Fitting a nanobody to the helices of a phasin

How does a binder grip a surface where oily and charged side chains lie close together? Nonpolar groups gain from being buried, while polar groups pay for leaving water unless they find a partner. A largely helical site on a phasin family protein from Hyphomicrobiales poses this problem, with leucines and alanines set among lysine, arginine and aspartate.

The target sequence is MAYGKLSENGLKTAIDQTKEAIQRGHDLLKTVAEKPTTKGLELVAASTPLLIEKLEQDLAKLEKALEKKSKA

The starting nanobody is QVQLQESGGGLVQPGGSLRLSCAASGSVSNLDLMGWYRQVPGKERELVATIHDDGRPNFADSARGRFTISRGNAKNTVYLQMNNLKPEDTAVYYCWSIIDLYTWESTWGQGTQVTVSS

Here is the predicted structure of the unmutated complex.
Amino acid sequence: MAYGKLSENGLKTAIDQTKEAIQRGHDLLKTVAEKPTTKGLELVAASTPLLIEKLEQDLAKLEKALEKKSKA
Amino acid sequence: QVQLQESGGGLVQPGGSLRLSCAASGSVSNLDLMGWYRQVPGKERELVATIHDDGRPNFADSARGRFTISRGNAKNTVYLQMNNLKPEDTAVYYCWSIIDLYTWESTWGQGTQVTVSS
Repeated sequence: MAYGKLSENGLKTAIDQTKEAIQRGHDLLKTVAEKPTTKGLELVAASTPLLIEKLEQDLAKLEKALEKKSKA
Repeated sequence: QVQLQESGGGLVQPGGSLRLSCAASGSVSNLDLMGWYRQVPGKERELVATIHDDGRPNFADSARGRFTISRGNAKNTVYLQMNNLKPEDTAVYYCWSIIDLYTWESTWGQGTQVTVSS
């Protein structure tokens, strides 16, 4: 996503959406940890932290882009 | 939207091999995680293998060492190579994918039957 083309409000919206996606990943991990699951569900949980890491990188870029827009 | 279509299932003798294919079509060009589940009648679906868009695979214990998973050049196709098949591998195999990482929405194919019998 080309963050520099988003408005200040567009960046705030994208930040909120990214935070919600990160929380959904954590909720998935909590659900798997609280209930006995098959080994297949454990494989999905094993991949989820890597996907959360990707989202956290996106969030950091979005927050940096918003900071630049707010100073301009 | 994204649609998944499996192919390559069939009847095979114990010790044989099959290669399953899954093609994604629709508006999404990069699927972060794709994989295969299987379901034996009367049991819950179980994950067999996953593969990230960078090619890193993960396998259930039942598949490790016998199955391999790979992605096509456009990353919209996933393959499951199944070797040394056993009767307990008999199931409907479903392609699965995360289709929106931000909502964690996923989708399933319609399934392809694999039958391992002498």

All structures and binding outcomes here are computed predictions, and none is a measurement. Residues are numbered sequentially along each chain, without an antibody numbering scheme. Each variant is built on and compared with the current lead, the best design so far, which is initially the starting nanobody.

The first variant puts leucine in place of the binder's Arg56, a CDR2 residue that grazes the target's Leu50. It comes out behind in the prediction. No reliable binding arrangement emerges, so the contacts cannot say why a seemingly natural pairing of leucines falls short.

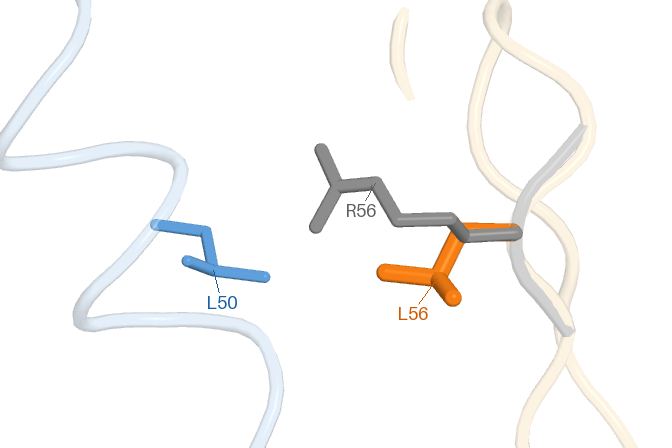
Leucine in place of Arg56 near target Leu50, with the variant overlaid on the earlier pose, the old side chain gray, the new one orange and the target blue. These views use one predicted model apiece and draw its polar contacts as dashes; the text follows the consensus of the predictions, so the two can differ.

Next come glutamine in place of Asp32 in CDR1 and asparagine in place of Asp54 in CDR2. Asp32 brushes the target's Leu51 and Lys54, while Asp54 has no lasting contact. The pair is predicted to be helpful, and both substitutions enter the current lead. Gln32 keeps the same light contacts, Asn54 just reaches the target's Leu50, and the binder's Arg56 settles against that leucine. Neutral amides may be easier than carboxylates to place beside leucines, but neither substitution can be credited alone.

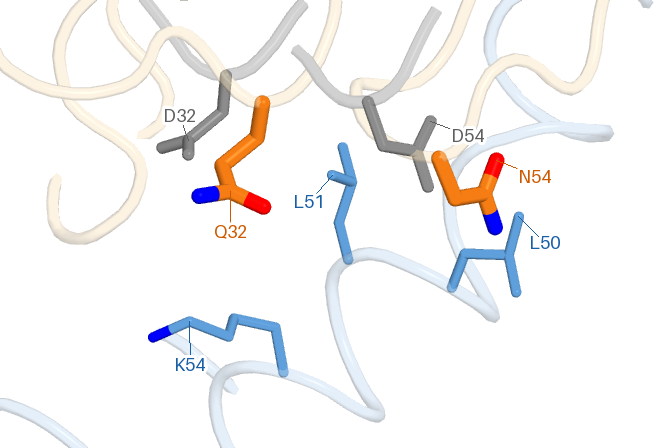
Glutamine in place of Asp32 and asparagine in place of Asp54, with target Leu50, Leu51 and Lys54.

Isoleucine now goes in place of Leu33, a CDR1 residue resting against the target's Ser47 and Leu51. The prediction puts this variant behind. Ile33 only skims those residues. The two side chains are isomers, so shape is the likely cause: isoleucine branches nearer the backbone.

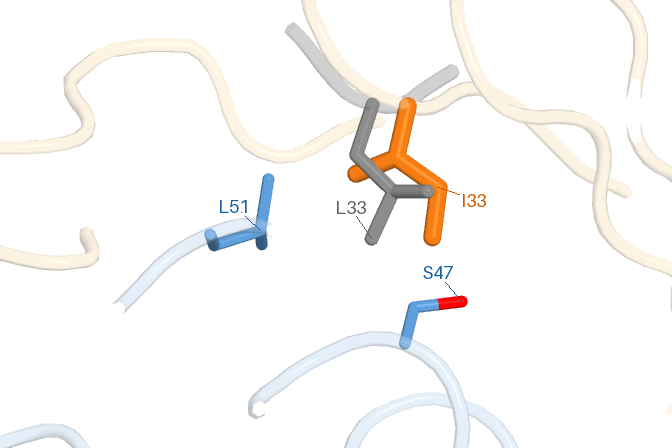
Isoleucine in place of Leu33, with target Ser47 and Leu51.

Consider tyrosine in place of the binder's Gln32, which lightly touches the target's Leu51 and Lys54. This is predicted to be harmless but no real gain, and the current lead keeps glutamine. The ring lies against Lys54, while the binder's Tyr102 adds contact with target Gln17 and a hydrogen bond to Thr18. Extra contacts need not improve a design.

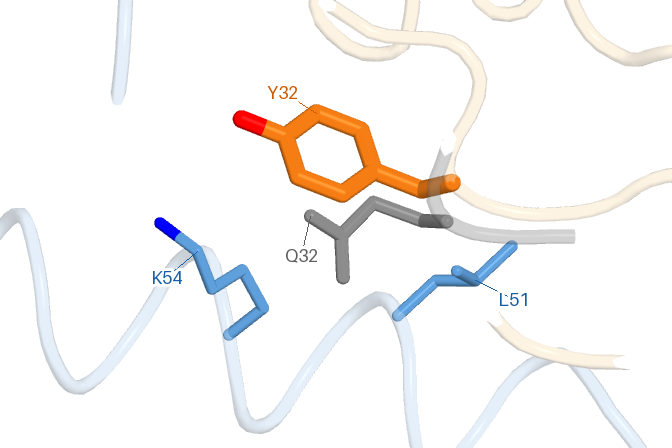
Tyrosine in place of Gln32, with target Leu51 and Lys54.

Another variant has tyrosine in place of Asn58 in CDR2 and histidine in place of Tyr102 in CDR3. Asn58 grazes the target's Leu43, Ala46 and Ser47. Tyr102 lies against target Thr18, Ala21 and Leu55, and hydrogen-bonds to Asp58 through its side chain and to Arg24 through its backbone. The variant comes out far behind in the prediction. Tyr58 leans on Ala46, His102 loses Ala21 and the bond to Asp58, and the binder's framework Leu47 leaves target Gly40. Histidine may be too short to reach the aspartate, though either substitution could be responsible.

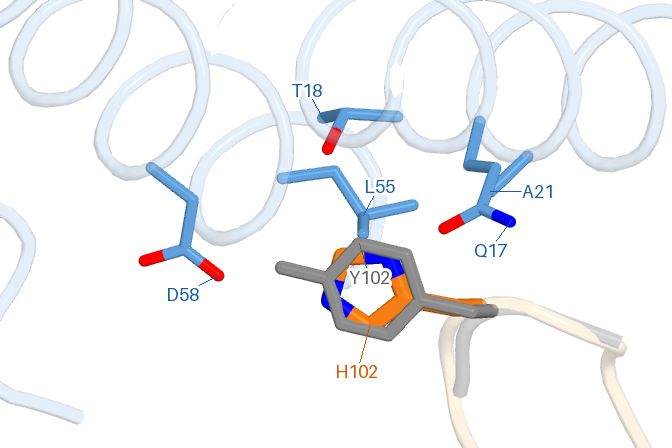
Histidine in place of Tyr102, with target Gln17, Thr18, Ala21, Leu55 and Asp58.

Leucine in place of the binder's Asn58 is then paired with aspartate in place of Ser106 in CDR3. The asparagine skims target Leu43, Ala46 and Ser47, and the serine has no regular partner. Together they are predicted to be harmful. Leu58 sits more firmly on Ala46 and Ser47, Asp106 finds no partner, and the binder's Leu47 again loses target Gly40. Added bulk at 58 may displace the framework, but the new charge could also matter.

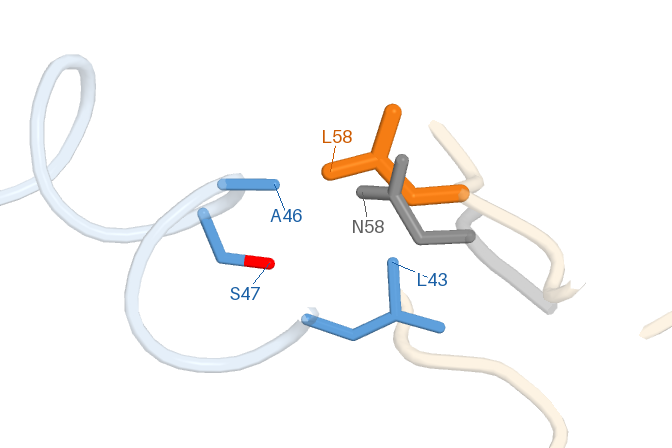
Leucine in place of Asn58, with target Leu43, Ala46 and Ser47.

Aspartate in place of the binder's Asn58 changes the charge, at nearly constant size, beside target Leu43, Ala46 and Ser47. It comes out behind in the prediction. Only a faint contact with Ala46 remains, and the binder's Arg56 comes off target Leu50. Bulk cannot explain this result; more likely, a carboxylate is poorly suited to this uncharged patch.

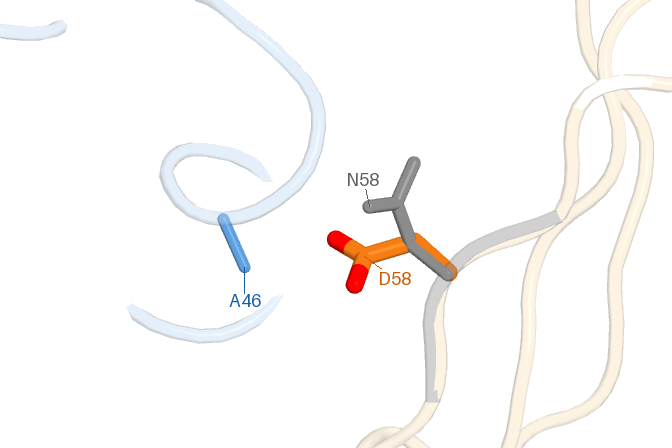
Aspartate in place of Asn58 near target Ala46, with the old binder overlaid on the new pose.

Phenylalanine in place of the binder's Tyr102 removes just the hydroxyl from a residue that covers target Thr18, Ala21 and Leu55 and bonds to Asp58. The substitution is predicted to be harmful. The ring trades Leu55 for Gln17, the Asp58 bond disappears, and the binder's Trp104 also loses Leu55. New polar links, from binder Thr50 to target Ser47 and from binder Asp53 to target Lys54, do not compensate. The hydroxyl probably helps hold the loop in position.

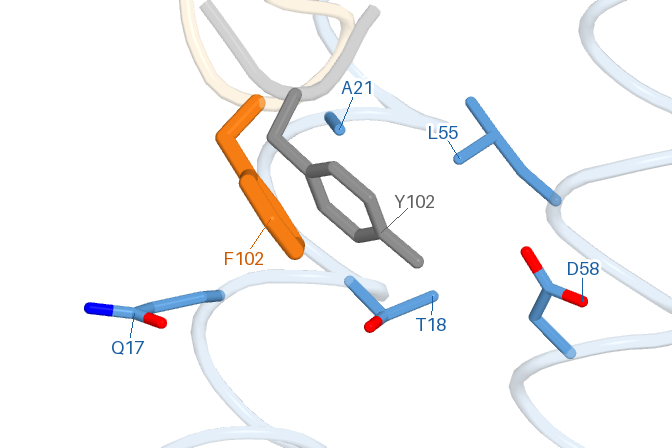
Phenylalanine in place of Tyr102, with target Gln17, Thr18, Ala21, Leu55 and Asp58.

Now take valine in place of the binder's Leu33 and tryptophan in place of its Tyr102. The leucine contacts target Ser47 and Leu51, and the tyrosine contacts Thr18, Ala21, Arg24, Leu55 and Asp58. The prediction leaves this variant far behind, with no trustworthy complex to inspect. Valine branches like isoleucine and tryptophan lacks the hydroxyl, so both are plausible causes.

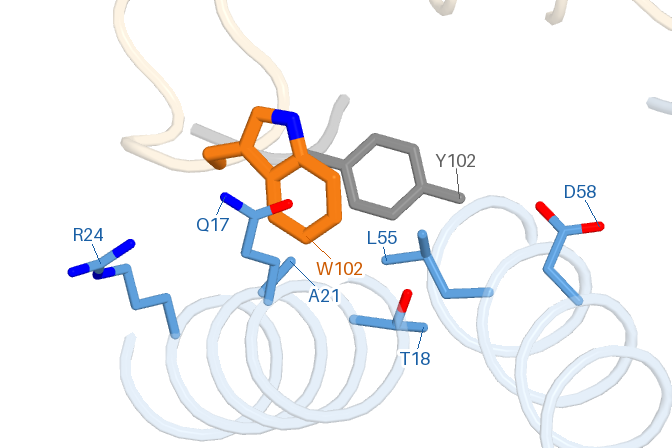
Tryptophan in place of Tyr102, with target Gln17, Thr18, Ala21, Arg24, Leu55 and Asp58.

Tyrosine goes in place of Trp104, a CDR3 residue that hydrogen-bonds to the backbone of target Ala21 and nestles among Arg24, Gly25, Leu28, Thr48, Leu51 and Leu55. This is predicted to be very harmful, and the binder's placement becomes uncertain. Glycine and alanine leave room on a helix for a broad ring. Tryptophan probably fills that room while donating a hydrogen bond, a combination tyrosine cannot reproduce in the same geometry.

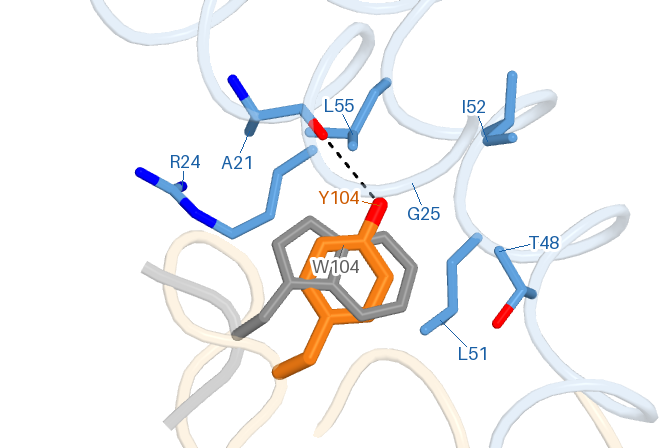
Tyrosine in place of Trp104, with target Ala21, Arg24, Gly25, Thr48, Leu51, Ile52 and Leu55.

With phenylalanine in place of the binder's Leu33, a ring takes over the spot against target Ser47 and Leu51. The variant comes out far behind in the prediction. Yet Phe33 keeps both contacts and adds Leu50, binder Asp53 pairs with target Lys54, and binder Tyr102 reaches target Gln17. These contacts do not explain the loss, though a rigid ring may fit awkwardly here.

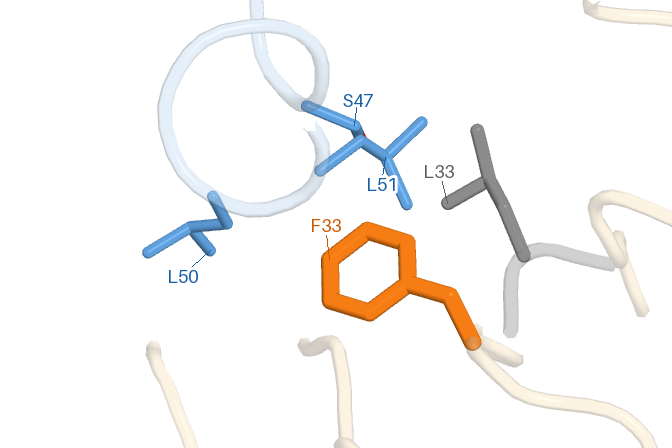
Phenylalanine in place of Leu33, with target Ser47, Leu50 and Leu51.

Aspartate in place of the binder's Leu33 brings a charge to the same Ser47 and Leu51 patch of the target. It is predicted to be harmful. Asp33 hydrogen-bonds to Ser47 and still meets Leu51, binder Gln32 and Asp53 form polar links with target Lys54, and binder Tyr102 gains target Gln17. These gains probably fail to repay the cost of taking a carboxylate out of water.

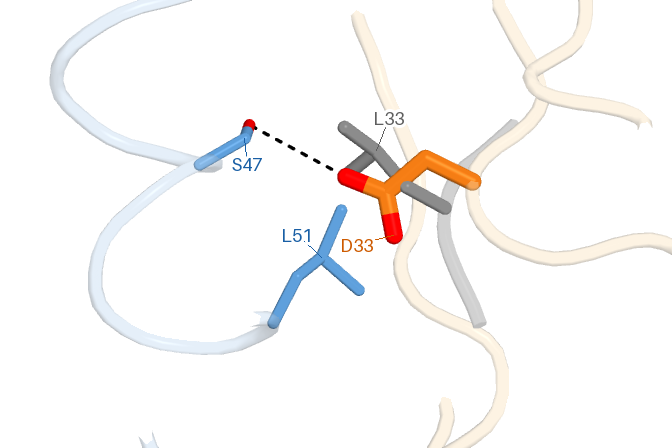
Aspartate in place of Leu33, with target Ser47 and Leu51.

A further variant combines asparagine in place of the binder's Leu33 with tyrosine in place of Leu101 in CDR3. Both leucines touch target Leu51, with Leu33 also on Ser47 and Leu101 on Lys54 and Leu55. The pair comes out far behind in the prediction and yields no dependable structure. Disturbed nonpolar packing around Leu51 is a reasonable guess, but the blame cannot be divided.

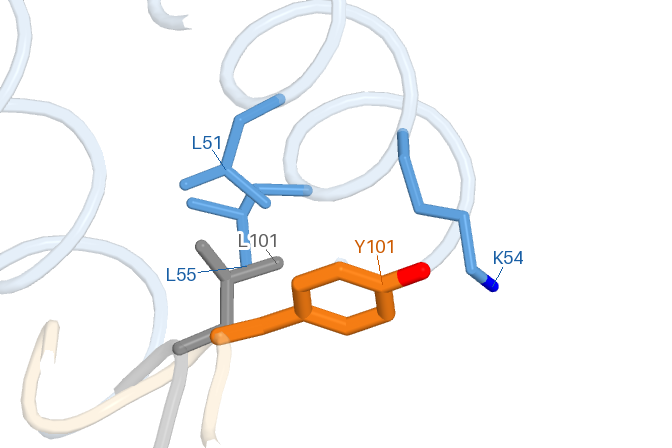
Tyrosine in place of Leu101, with target Leu51, Lys54 and Leu55.

Alanine is then put in place of Pro57, a CDR2 residue with no consistent target contact. This variant comes out ahead in the prediction and becomes the current lead. Ala57 stays clear of the target too, but binder Asn58 now rests on target Ala46, and binder Thr50 hydrogen-bonds to target Ser47. Removing proline's backbone constraint may let nearby residues settle.

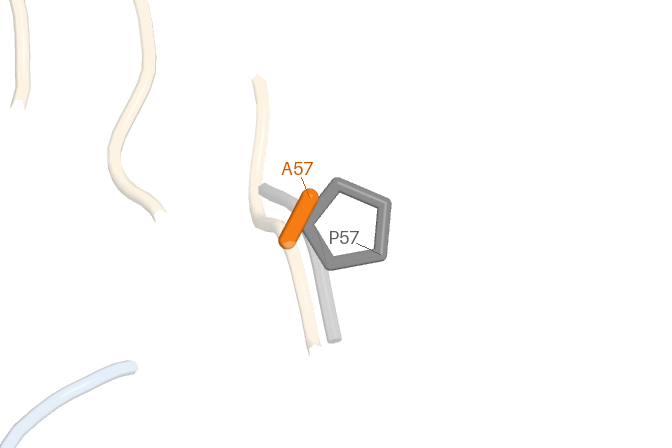
Alanine in place of Pro57, with no target residue close enough to be drawn.

Valine in place of the binder's Leu101 shortens a side chain lying on target Leu51 and Leu55. It is predicted to be strongly harmful. Val101 still meets both leucines, but binder Trp104 loses target Leu55 and binder Asn58 loses target Ala46. A shorter, differently branched side chain may alter how the whole binder sits.

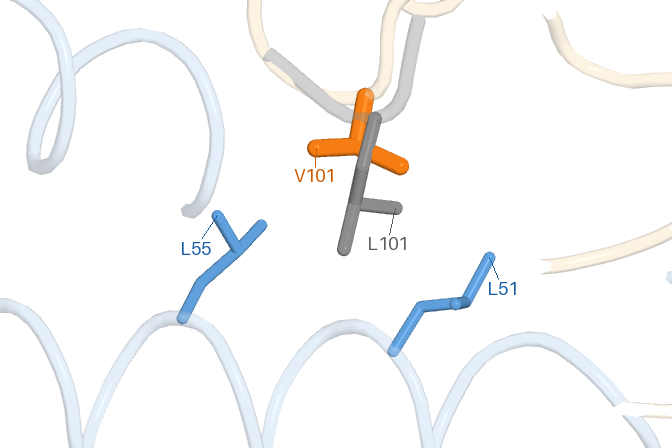
Valine in place of Leu101, with target Leu51 and Leu55.

Glutamate goes in place of Asp53, a CDR2 residue that forms a salt bridge with target Lys54 in the current lead. The substitution is predicted to be helpful and is kept. Glu53 has no persistent contact, binder Thr50 loses its bond to target Ser47, and binder His52 leaves Ser47 and Leu51. In exchange, binder Gln32 presses on target Leu51, binder Leu33 reaches target Val44, and binder Leu47 forms a backbone-to-backbone hydrogen bond with target Lys39. A shift in seating seems to be worth more than the salt bridge.

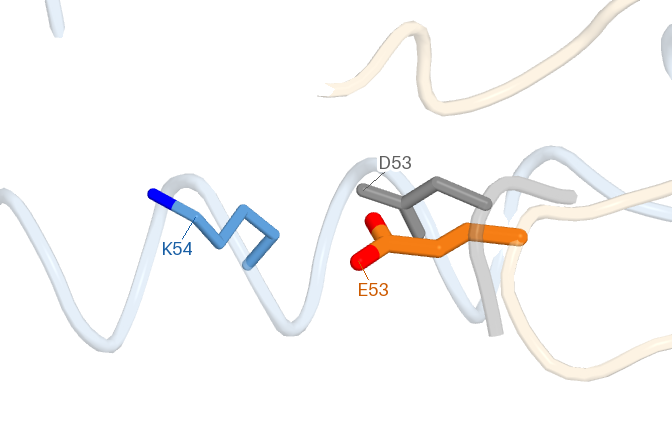
Glutamate in place of Asp53, with target Lys54.

The best design overall carries Gln32, Glu53, Asn54 and Ala57. It comes out far ahead of the starting nanobody in the prediction, with a confidently modelled interface.

Its sequence is QVQLQESGGGLVQPGGSLRLSCAASGSVSNLQLMGWYRQVPGKERELVATIHENGRANFADSARGRFTISRGNAKNTVYLQMNNLKPEDTAVYYCWSIIDLYTWESTWGQGTQVTVSS

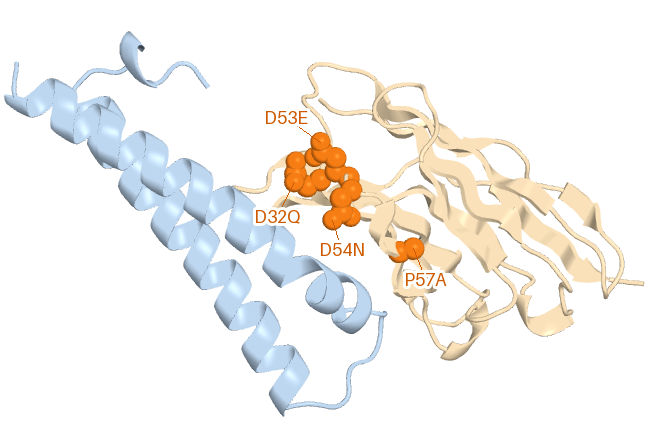
The final complex, with the target pale blue, the binder pale orange and the side chains that differ from the start as orange spheres.

What does this target want? The predictions favor a closely fitted core. The binder's Trp104 lies by target Gly25 and bonds to the backbone of Ala21, and its Tyr102 offers a hydroxyl to target Asp58. Leucines at binder positions 33 and 101 cover target Leu51 and its neighbors. In the final model the framework also contributes, with Glu44 forming a salt bridge to target Lys39 and Leu47 resting on target Gly40 and Leu43.

Around that core, the predictions favor keeping the binder's Arg56 and Asn58, with neutral amides at 32 and 54 taken as a pair, glutamate at 53 and alanine at 57. Tyrosine is also tolerated at 32. They disfavor isoleucine or phenylalanine at 33, valine at 101, aspartate at 33 or 58, and the aromatic swaps tried at 102 and 104. Here an added contact or salt bridge is a poor guide to predicted binding, and the gains come from edits at the margins that leave the core side chains intact.